# Minibinder design against a Gudongella thioredoxin family protein

The target was a thioredoxin family protein from Gudongella.

Target sequence: MEESRIFWIKDQTELDEFSARGRFILYFSSKGCNVCHSVFPKLIQLLKDHPIDIGRIDVDDSKKLAGQSLIFSIPTIIIFDEGREIHRESRFIDFLGLERLFSIMFQ

Starting binder sequence: GRFSRRVLRDIIREVLRDYEEGPDEPFFFFDGFDEETIERYFELFRAILRELRRTGNFRDYERIERFREEFRERYRRRRR

A model of the two together, with the target as the first chain:
Amino acid sequence: MEESRIFWIKDQTELDEFSARGRFILYFSSKGCNVCHSVFPKLIQLLKDHPIDIGRIDVDDSKKLAGQSLIFSIPTIIIFDEGREIHRESRFIDFLGLERLFSIMFQ
Amino acid sequence: GRFSRRVLRDIIREVLRDYEEGPDEPFFFFDGFDEETIERYFELFRAILRELRRTGNFRDYERIERFREEFRERYRRRRR
């Protein structure tokens, strides 16, 4: 995969289908969240050398998905590997820490 | 579901930070939550508290207990 692909996920069926990937990122946001708009491009840039597909979920449009994922705030980045959640971060994203994590995941 | 200790620590950090600094409502997406979803949040609180007790982090344990009670109170008010 040469670049990360972005999928909008609206309900549990779409999430289940997306999650078959084994390795993926879920990104929880809302349209009115300015921090969410600034964080997402930085996440994409960070994944330039380590492409991982991203499922985007709007917490206002898909409240049940946000609750089922146990989201407390936005933006939230949840990282899955081998079908398991291995890391999550919210609001104040540590991009240096994420860069280090992605480097380990792709060794 | 069960949570790895690493993921629990991530969630604990998130919850404590958001409790102290976050707005009241984004923590709680109560509109549209069914009873099963709310029970999952309480399962998570139990797992968090068990982990904090196991590691001897009693200061954060008390903070999470207070957050859980606030979560329960807000849920009860919305149910009225």

All structures and outcomes here come from computed predictions, and no affinity was measured.

Step 1. D10Y+R40T replaced the starting binder's hydrogen bonds from D10 (helix 1) to target H87 and from R40 (helix 2) to target Q68. Computed binding went down, and the starting design remained the template. The variant could not be placed reliably on the target. Losing those polar contacts may have contributed.

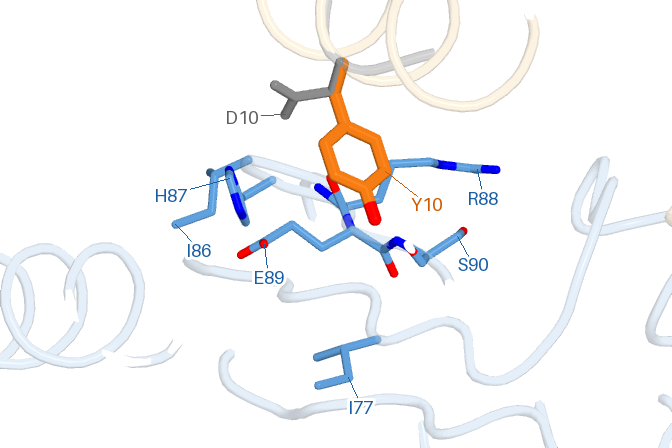
D10Y near target H87 and R88, overlaid on the template's pose, with the old side chain gray, the new one orange and target residues blue. Dashes in these pictures mark polar contacts in a single prediction; the text goes by what most predictions agree on, which may be fewer bonds.

Step 2. F3D+V7N+I11W changed the binder's N-terminal loop and helix 1, where F3 lay against target L70, V7 against E85 and I86, and I11 against R88. Computed binding fell, so the template stayed. The binding geometry became uncertain. Putting polar groups at two hydrophobic positions and a bulky ring at the third plausibly disturbed their packing.

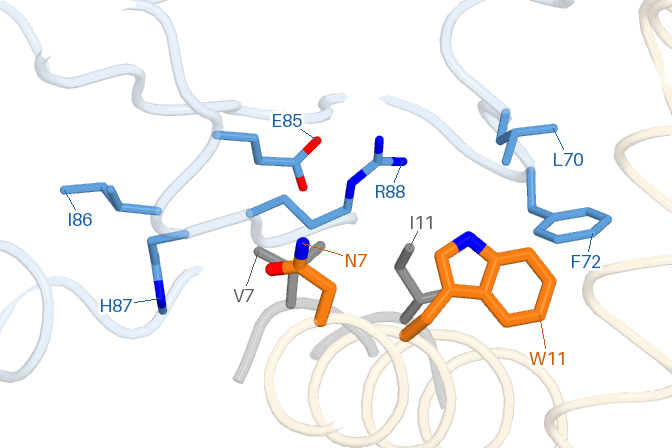
I11W and V7N beside target L70, F72 and E85 to R88.

Step 3. V15R+F29W altered V15 in helix 1, which touched target F72, and loop residue F29, which rested on target V59 and I71. The pair lowered computed binding and was dropped. No dependable complex emerged. Either a charge beside the target's aromatic ring or a larger ring at position 29 could have been responsible.

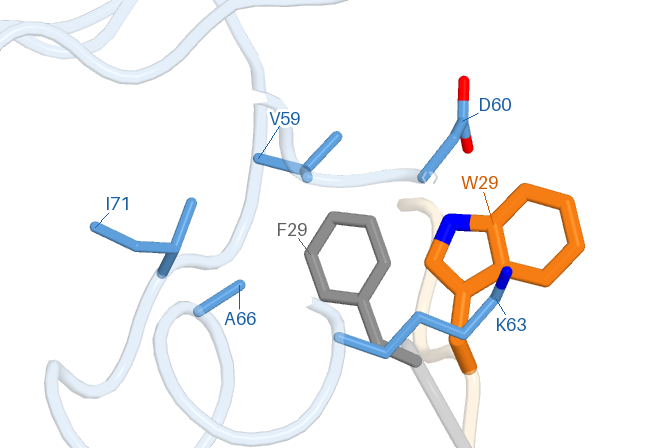
F29W near target V59, K63 and I71, overlaid on the template's pose.

Step 4. L44E+F67L changed two binder residues that met target F72: L44 in helix 2, which also touched L70, and F67 in helix 3. Computed binding went down sharply, and the template was retained. The modelled placement was unreliable. Burying a carboxylate against hydrophobic side chains is usually costly, though losing the binder's aromatic ring may also have mattered.

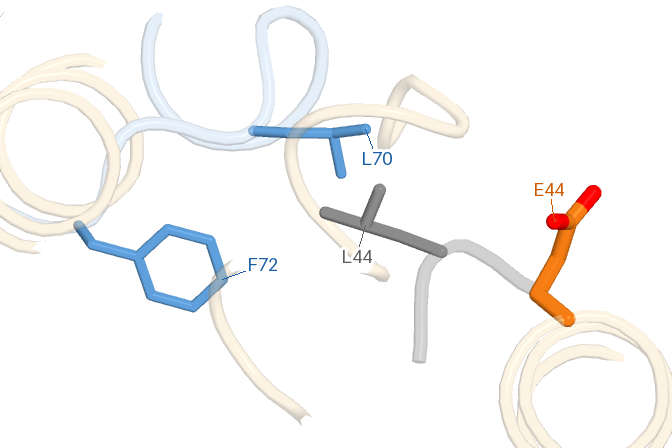
L44E beside target L70 and F72, overlaid on the template's pose.

Step 5. F3Y+F33L replaced two loop phenylalanines, F3 against target L70 and F33 against target G67. Computed binding dropped, and neither substitution was kept. The variant had no well-defined position on the target, so contacts could not explain why these fairly conservative changes did harm.

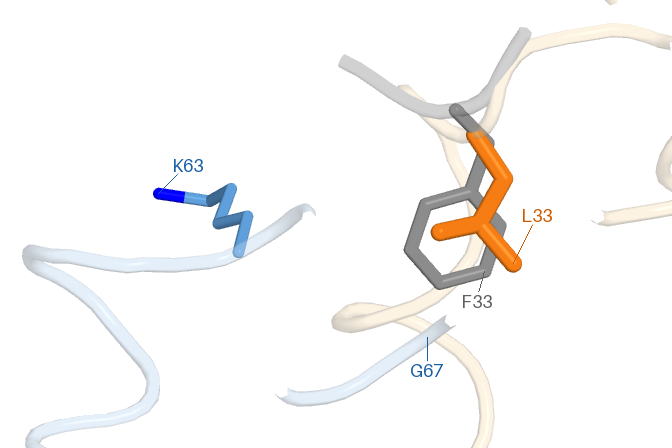
F33L near target K63 and G67.

Step 6. V7Q+D10N changed helix 1, where V7 touched target E85 and I86 and D10 hydrogen-bonded to target H87. Computed binding was about the same, and the template stayed. Q7 formed a hydrogen bond to E85, while N10 only grazed the target. Binder R17 gained a bond to the target's F92 backbone, but the D18 salt bridge to target R91 and the T37 bond to target Q68 disappeared. Gains and losses may have cancelled.

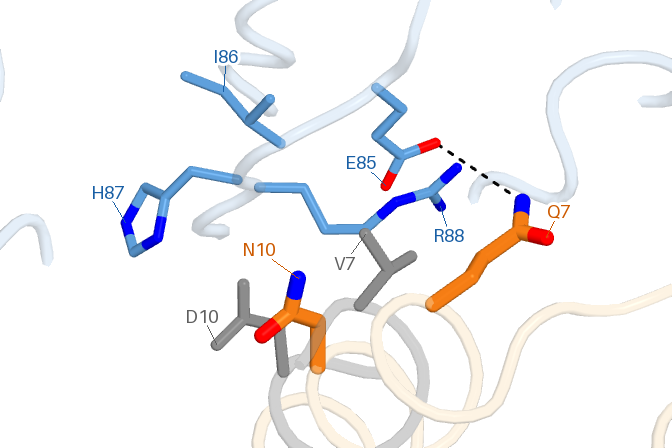
D10N and V7Q along target E85 to R88.

Step 7. E21Q+G22W+F67S changed E21, which brushed target R91 and F92 from helix 1, loop residue G22, which had no stable contact, and F67, which touched target F72. Computed binding fell steeply, and all three were discarded. No trustworthy arrangement was predicted. Binder F67 had also been replaced in step 4, suggesting that its ring mattered, although neither step isolated it.

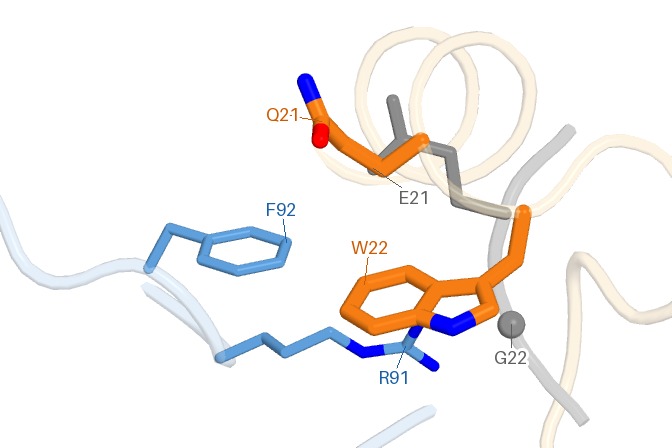
E21Q and G22W near target R91 and F92.

Step 8. V15L+R17K changed helix 1, where V15 touched target F72, and R17 lay on target F92 and hydrogen-bonded to the S90 backbone. Computed binding went up, and this variant became the template. L15 kept the F72 contact and K17 kept F92, without the backbone bond. Binder E14 gained contact with target E89, and F29 with target S73 and I74, while T37 lost its bond to target Q68. Leucine may have filled the space beside F72 better while staying nonpolar, unlike the arginine of step 3.

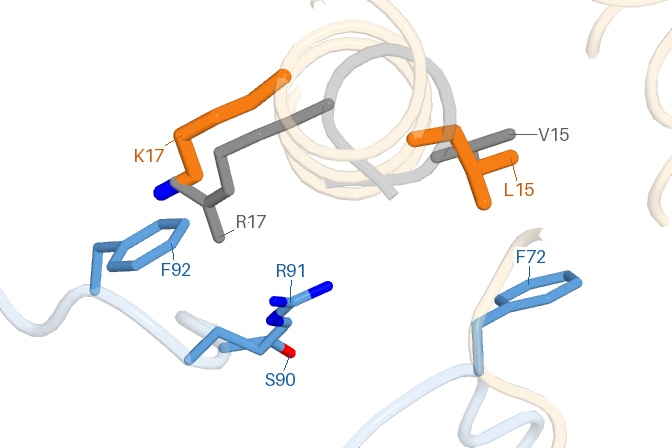
R17K and V15L with target F72 and S90 to F92.

Step 9. F27S+L44F replaced loop residue F27, now only skimming target F72 and S73, and L44, which sat against target L70 and F72. A large fall in computed binding left the template unchanged. The complex could not be modelled with confidence. Phenylalanine preserved the hydrophobic character of position 44, so shape may have been the difficulty, perhaps compounded by losing F27.

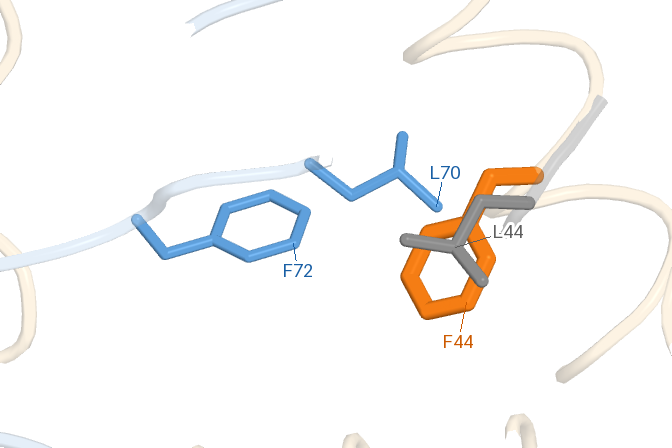
L44F beside target L70 and F72.

Step 10. E14V+F27S combined the same loop substitution with one at E14, which lay on target E89 and S90 from helix 1. Computed binding held roughly level, and the pair was not adopted. V14 touched target R88 as well, and binder R13 formed a salt bridge with E89. S27 made no lasting contact, and binder F29 lost target I74. That F27S was tolerated here pointed toward L44F, or the combination, as the problem in step 9.

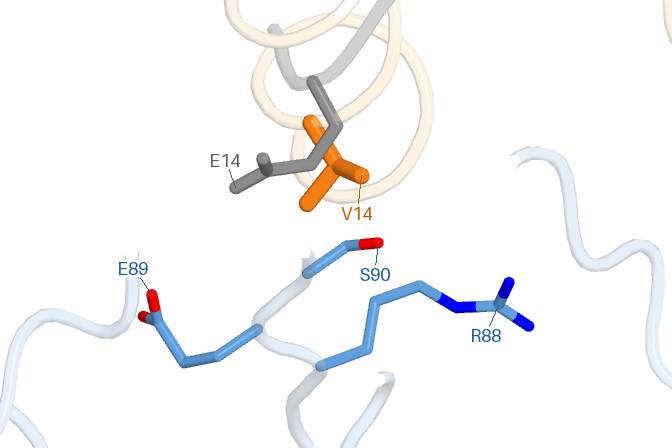
E14V against target R88, E89 and S90.

Step 11. K17N+F30N+Y41K changed K17, which rested on target F92, loop residue F30, which lacked a stable contact, and Y41 in helix 2. Y41 covered target G67, L70, I71 and F72 and hydrogen-bonded to the I71 backbone. Computed binding went far down, and the template stood. No reliable placement remained. Swapping such a well-connected ring for a flexible, charged chain was the likeliest cause, though it was not tested alone.

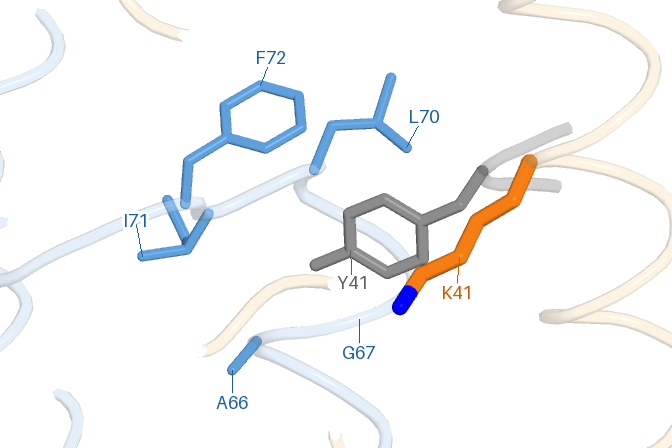
Y41K near target G67, L70, I71 and F72.

Step 12. E14V+F28I again replaced E14, against target E89 and S90, this time with loop residue F28, which had no persistent contact. Computed binding was essentially unchanged, so the template stayed. V14 touched target R88 and S90, I28 reached target I74, and binder R13 and K17 both formed salt bridges with target E89. The added contacts brought no evident benefit.

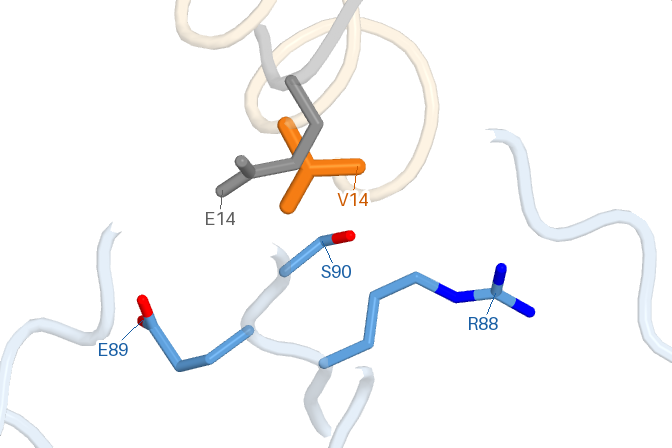
E14V beside target R88 to S90.

Step 13. V7Q+L44F replaced V7, touching target E85, and L44, touching target L70 and F72. Computed binding declined, and the pair was set aside. Q7 hydrogen-bonded to E85 and F44 kept the leucine's partners, but binder F29 lost target I74. Since V7Q had been tolerated in step 6 and L44F had featured in the loss at step 9, the ring probably fitted less well than leucine.

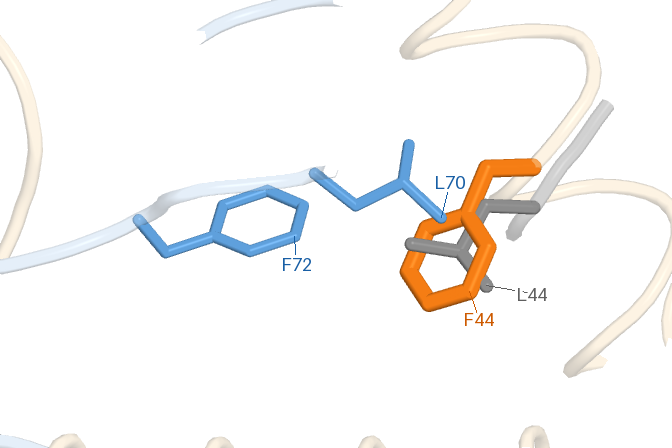
L44F against target L70 and F72.

Step 14. I11T+R40Y changed I11 in helix 1, which lay against target F72 and R88, and R40 in helix 2, which now rested on target Q68. Computed binding dropped heavily, and the template was kept. The variant's position on the target was unresolved. A smaller, polar threonine may have covered F72 poorly, but this step could not separate the two substitutions.

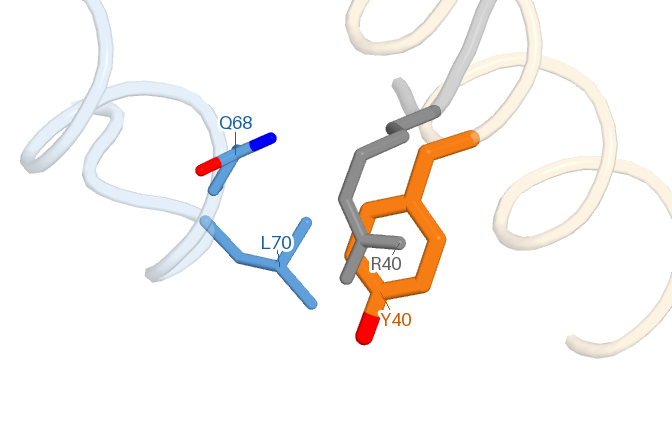
R40Y near target Q68 and L70.

Step 15. R6V+D18L+R66H replaced two helix 1 residues, R6, hydrogen-bonded to the target's I86 backbone, and D18, salt-bridged to target R91, along with R66 in helix 3, which had no stable contact. Computed binding rose, and all three entered the template. L18 lay against target F72, S73 and R91, V6 only brushed I86, and H66 stayed out of contact. Binder T37 regained its bond to target Q68 and R40 reached target L70, while F33 lost target K63. More hydrophobic cover around F72 may have outweighed the lost polar interactions.

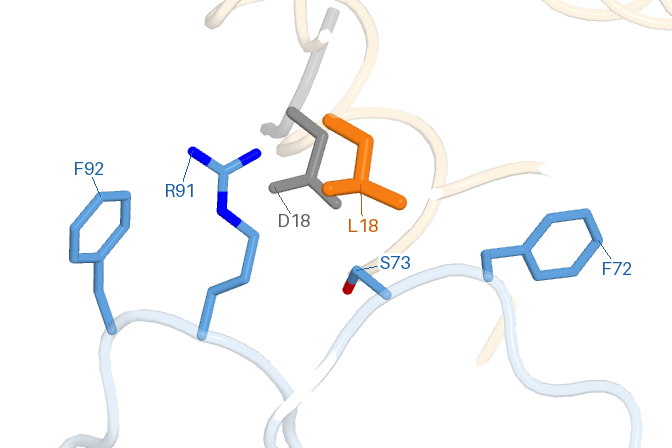
D18L with target F72, S73, R91 and F92.

Step 16. V7L+E21N changed V7, against target E85, and E21, which now formed a salt bridge with target R91 and touched F92. Computed binding went up, making this the template. L7 contacted target R88, and N21 kept F92 without the salt bridge. Binder I11 gained packing on target F72 and K17 a bond to the target's F92 backbone, while E36 lost its salt bridge to target K64 and R40 its contact with target Q68. Helix 1 may have settled more snugly.

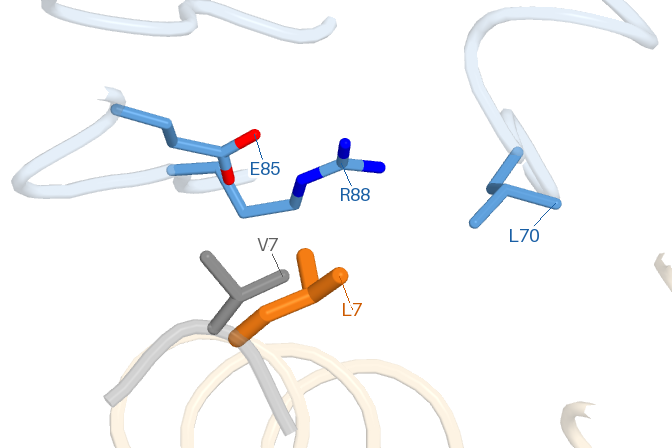
V7L near target L70, E85 and R88.

Step 17. F28M+R40Y replaced F28, by now resting on target V59 and I74, and R40, touching target L70. The pair raised computed binding and was carried forward. M28 only skimmed target F72 to I74, whereas Y40 lay against both Q68 and L70. Its broad ring may have suited that surface. The result also made I11T the more likely liability in step 14, although the template had changed since.

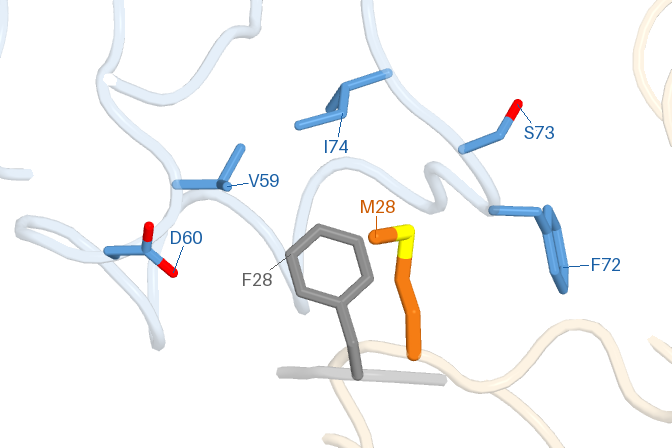
F28M near target V59 and F72 to I74.

Step 18. D10N+P23V changed D10, which touched target R88 and bonded to its backbone but sat near the like-charged target E85, and loop residue P23, which had no stable contact. Computed binding increased, and both were kept. N10 hydrogen-bonded to E85 and touched target H87, while V23 packed against target R91 and F92. Binder E14 gained a bond to target S90, K17 a salt bridge to E89 and L18 contact with F92, though V6 and L7 lost packing. Relieved repulsion and fuller cover of F92 could both have helped; D10N had brought no net gain alongside V7Q in step 6.

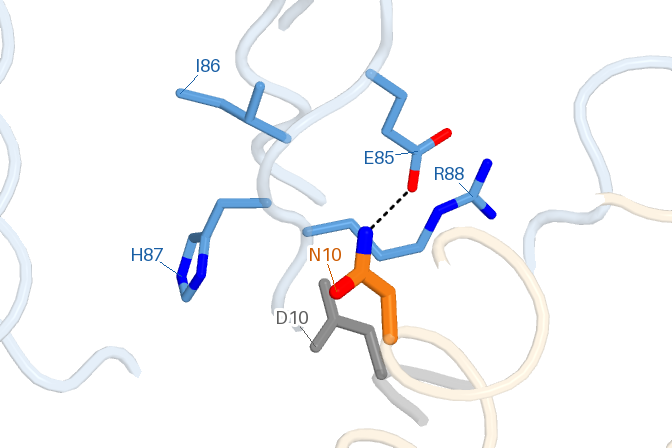
D10N beside target E85 to R88.

The step 18 design was the best overall, with computed binding far above the start and a confidently predicted interface. It carried R6V+V7L+D10N+V15L+R17K+D18L+E21N+P23V+F28M+R40Y+R66H.

Final binder sequence: GRFSRVLLRNIIRELLKLYENGVDEPFMFFDGFDEETIEYYFELFRAILRELRRTGNFRDYERIEHFREEFRERYRRRRR

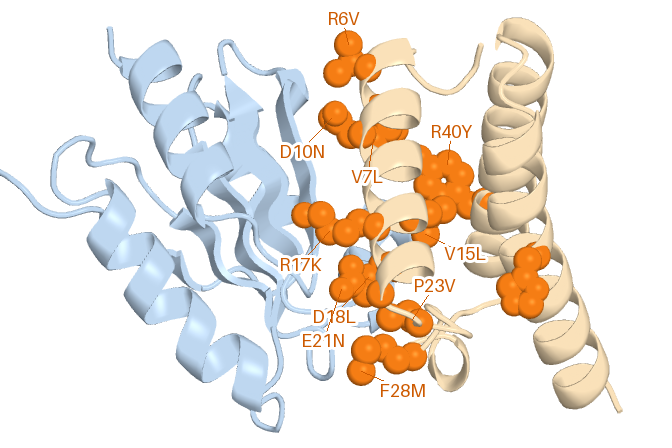
The final complex, with the target pale blue, the binder pale orange and side chains that differ from the start as orange spheres.

The predictions favored hydrophobic cover of target L70 and F72, supplied by binder F3, I11, L15, F27, Y40, Y41, L44 and F45. Tyrosine at 41 also bonded to the target's I71 backbone, and leucine appeared to suit 44 better than phenylalanine. Binder F29 covered target V59, I71 and I74, while L18, V23 and the side chains of K17 and N21 gathered around target F92. At the edges, the favored design used polar partners: binder N10 for target E85, K17 for E89, E14 for S90, T37 for Q68, and D34 and E36 for K64.

The predictions argued against charged or small polar residues at binder positions 11, 15, 41 and 44, and against replacing F3, F29 or F67. Salt bridges to target R91 appeared dispensable. Because every step combined substitutions, these single-position preferences remain inferences.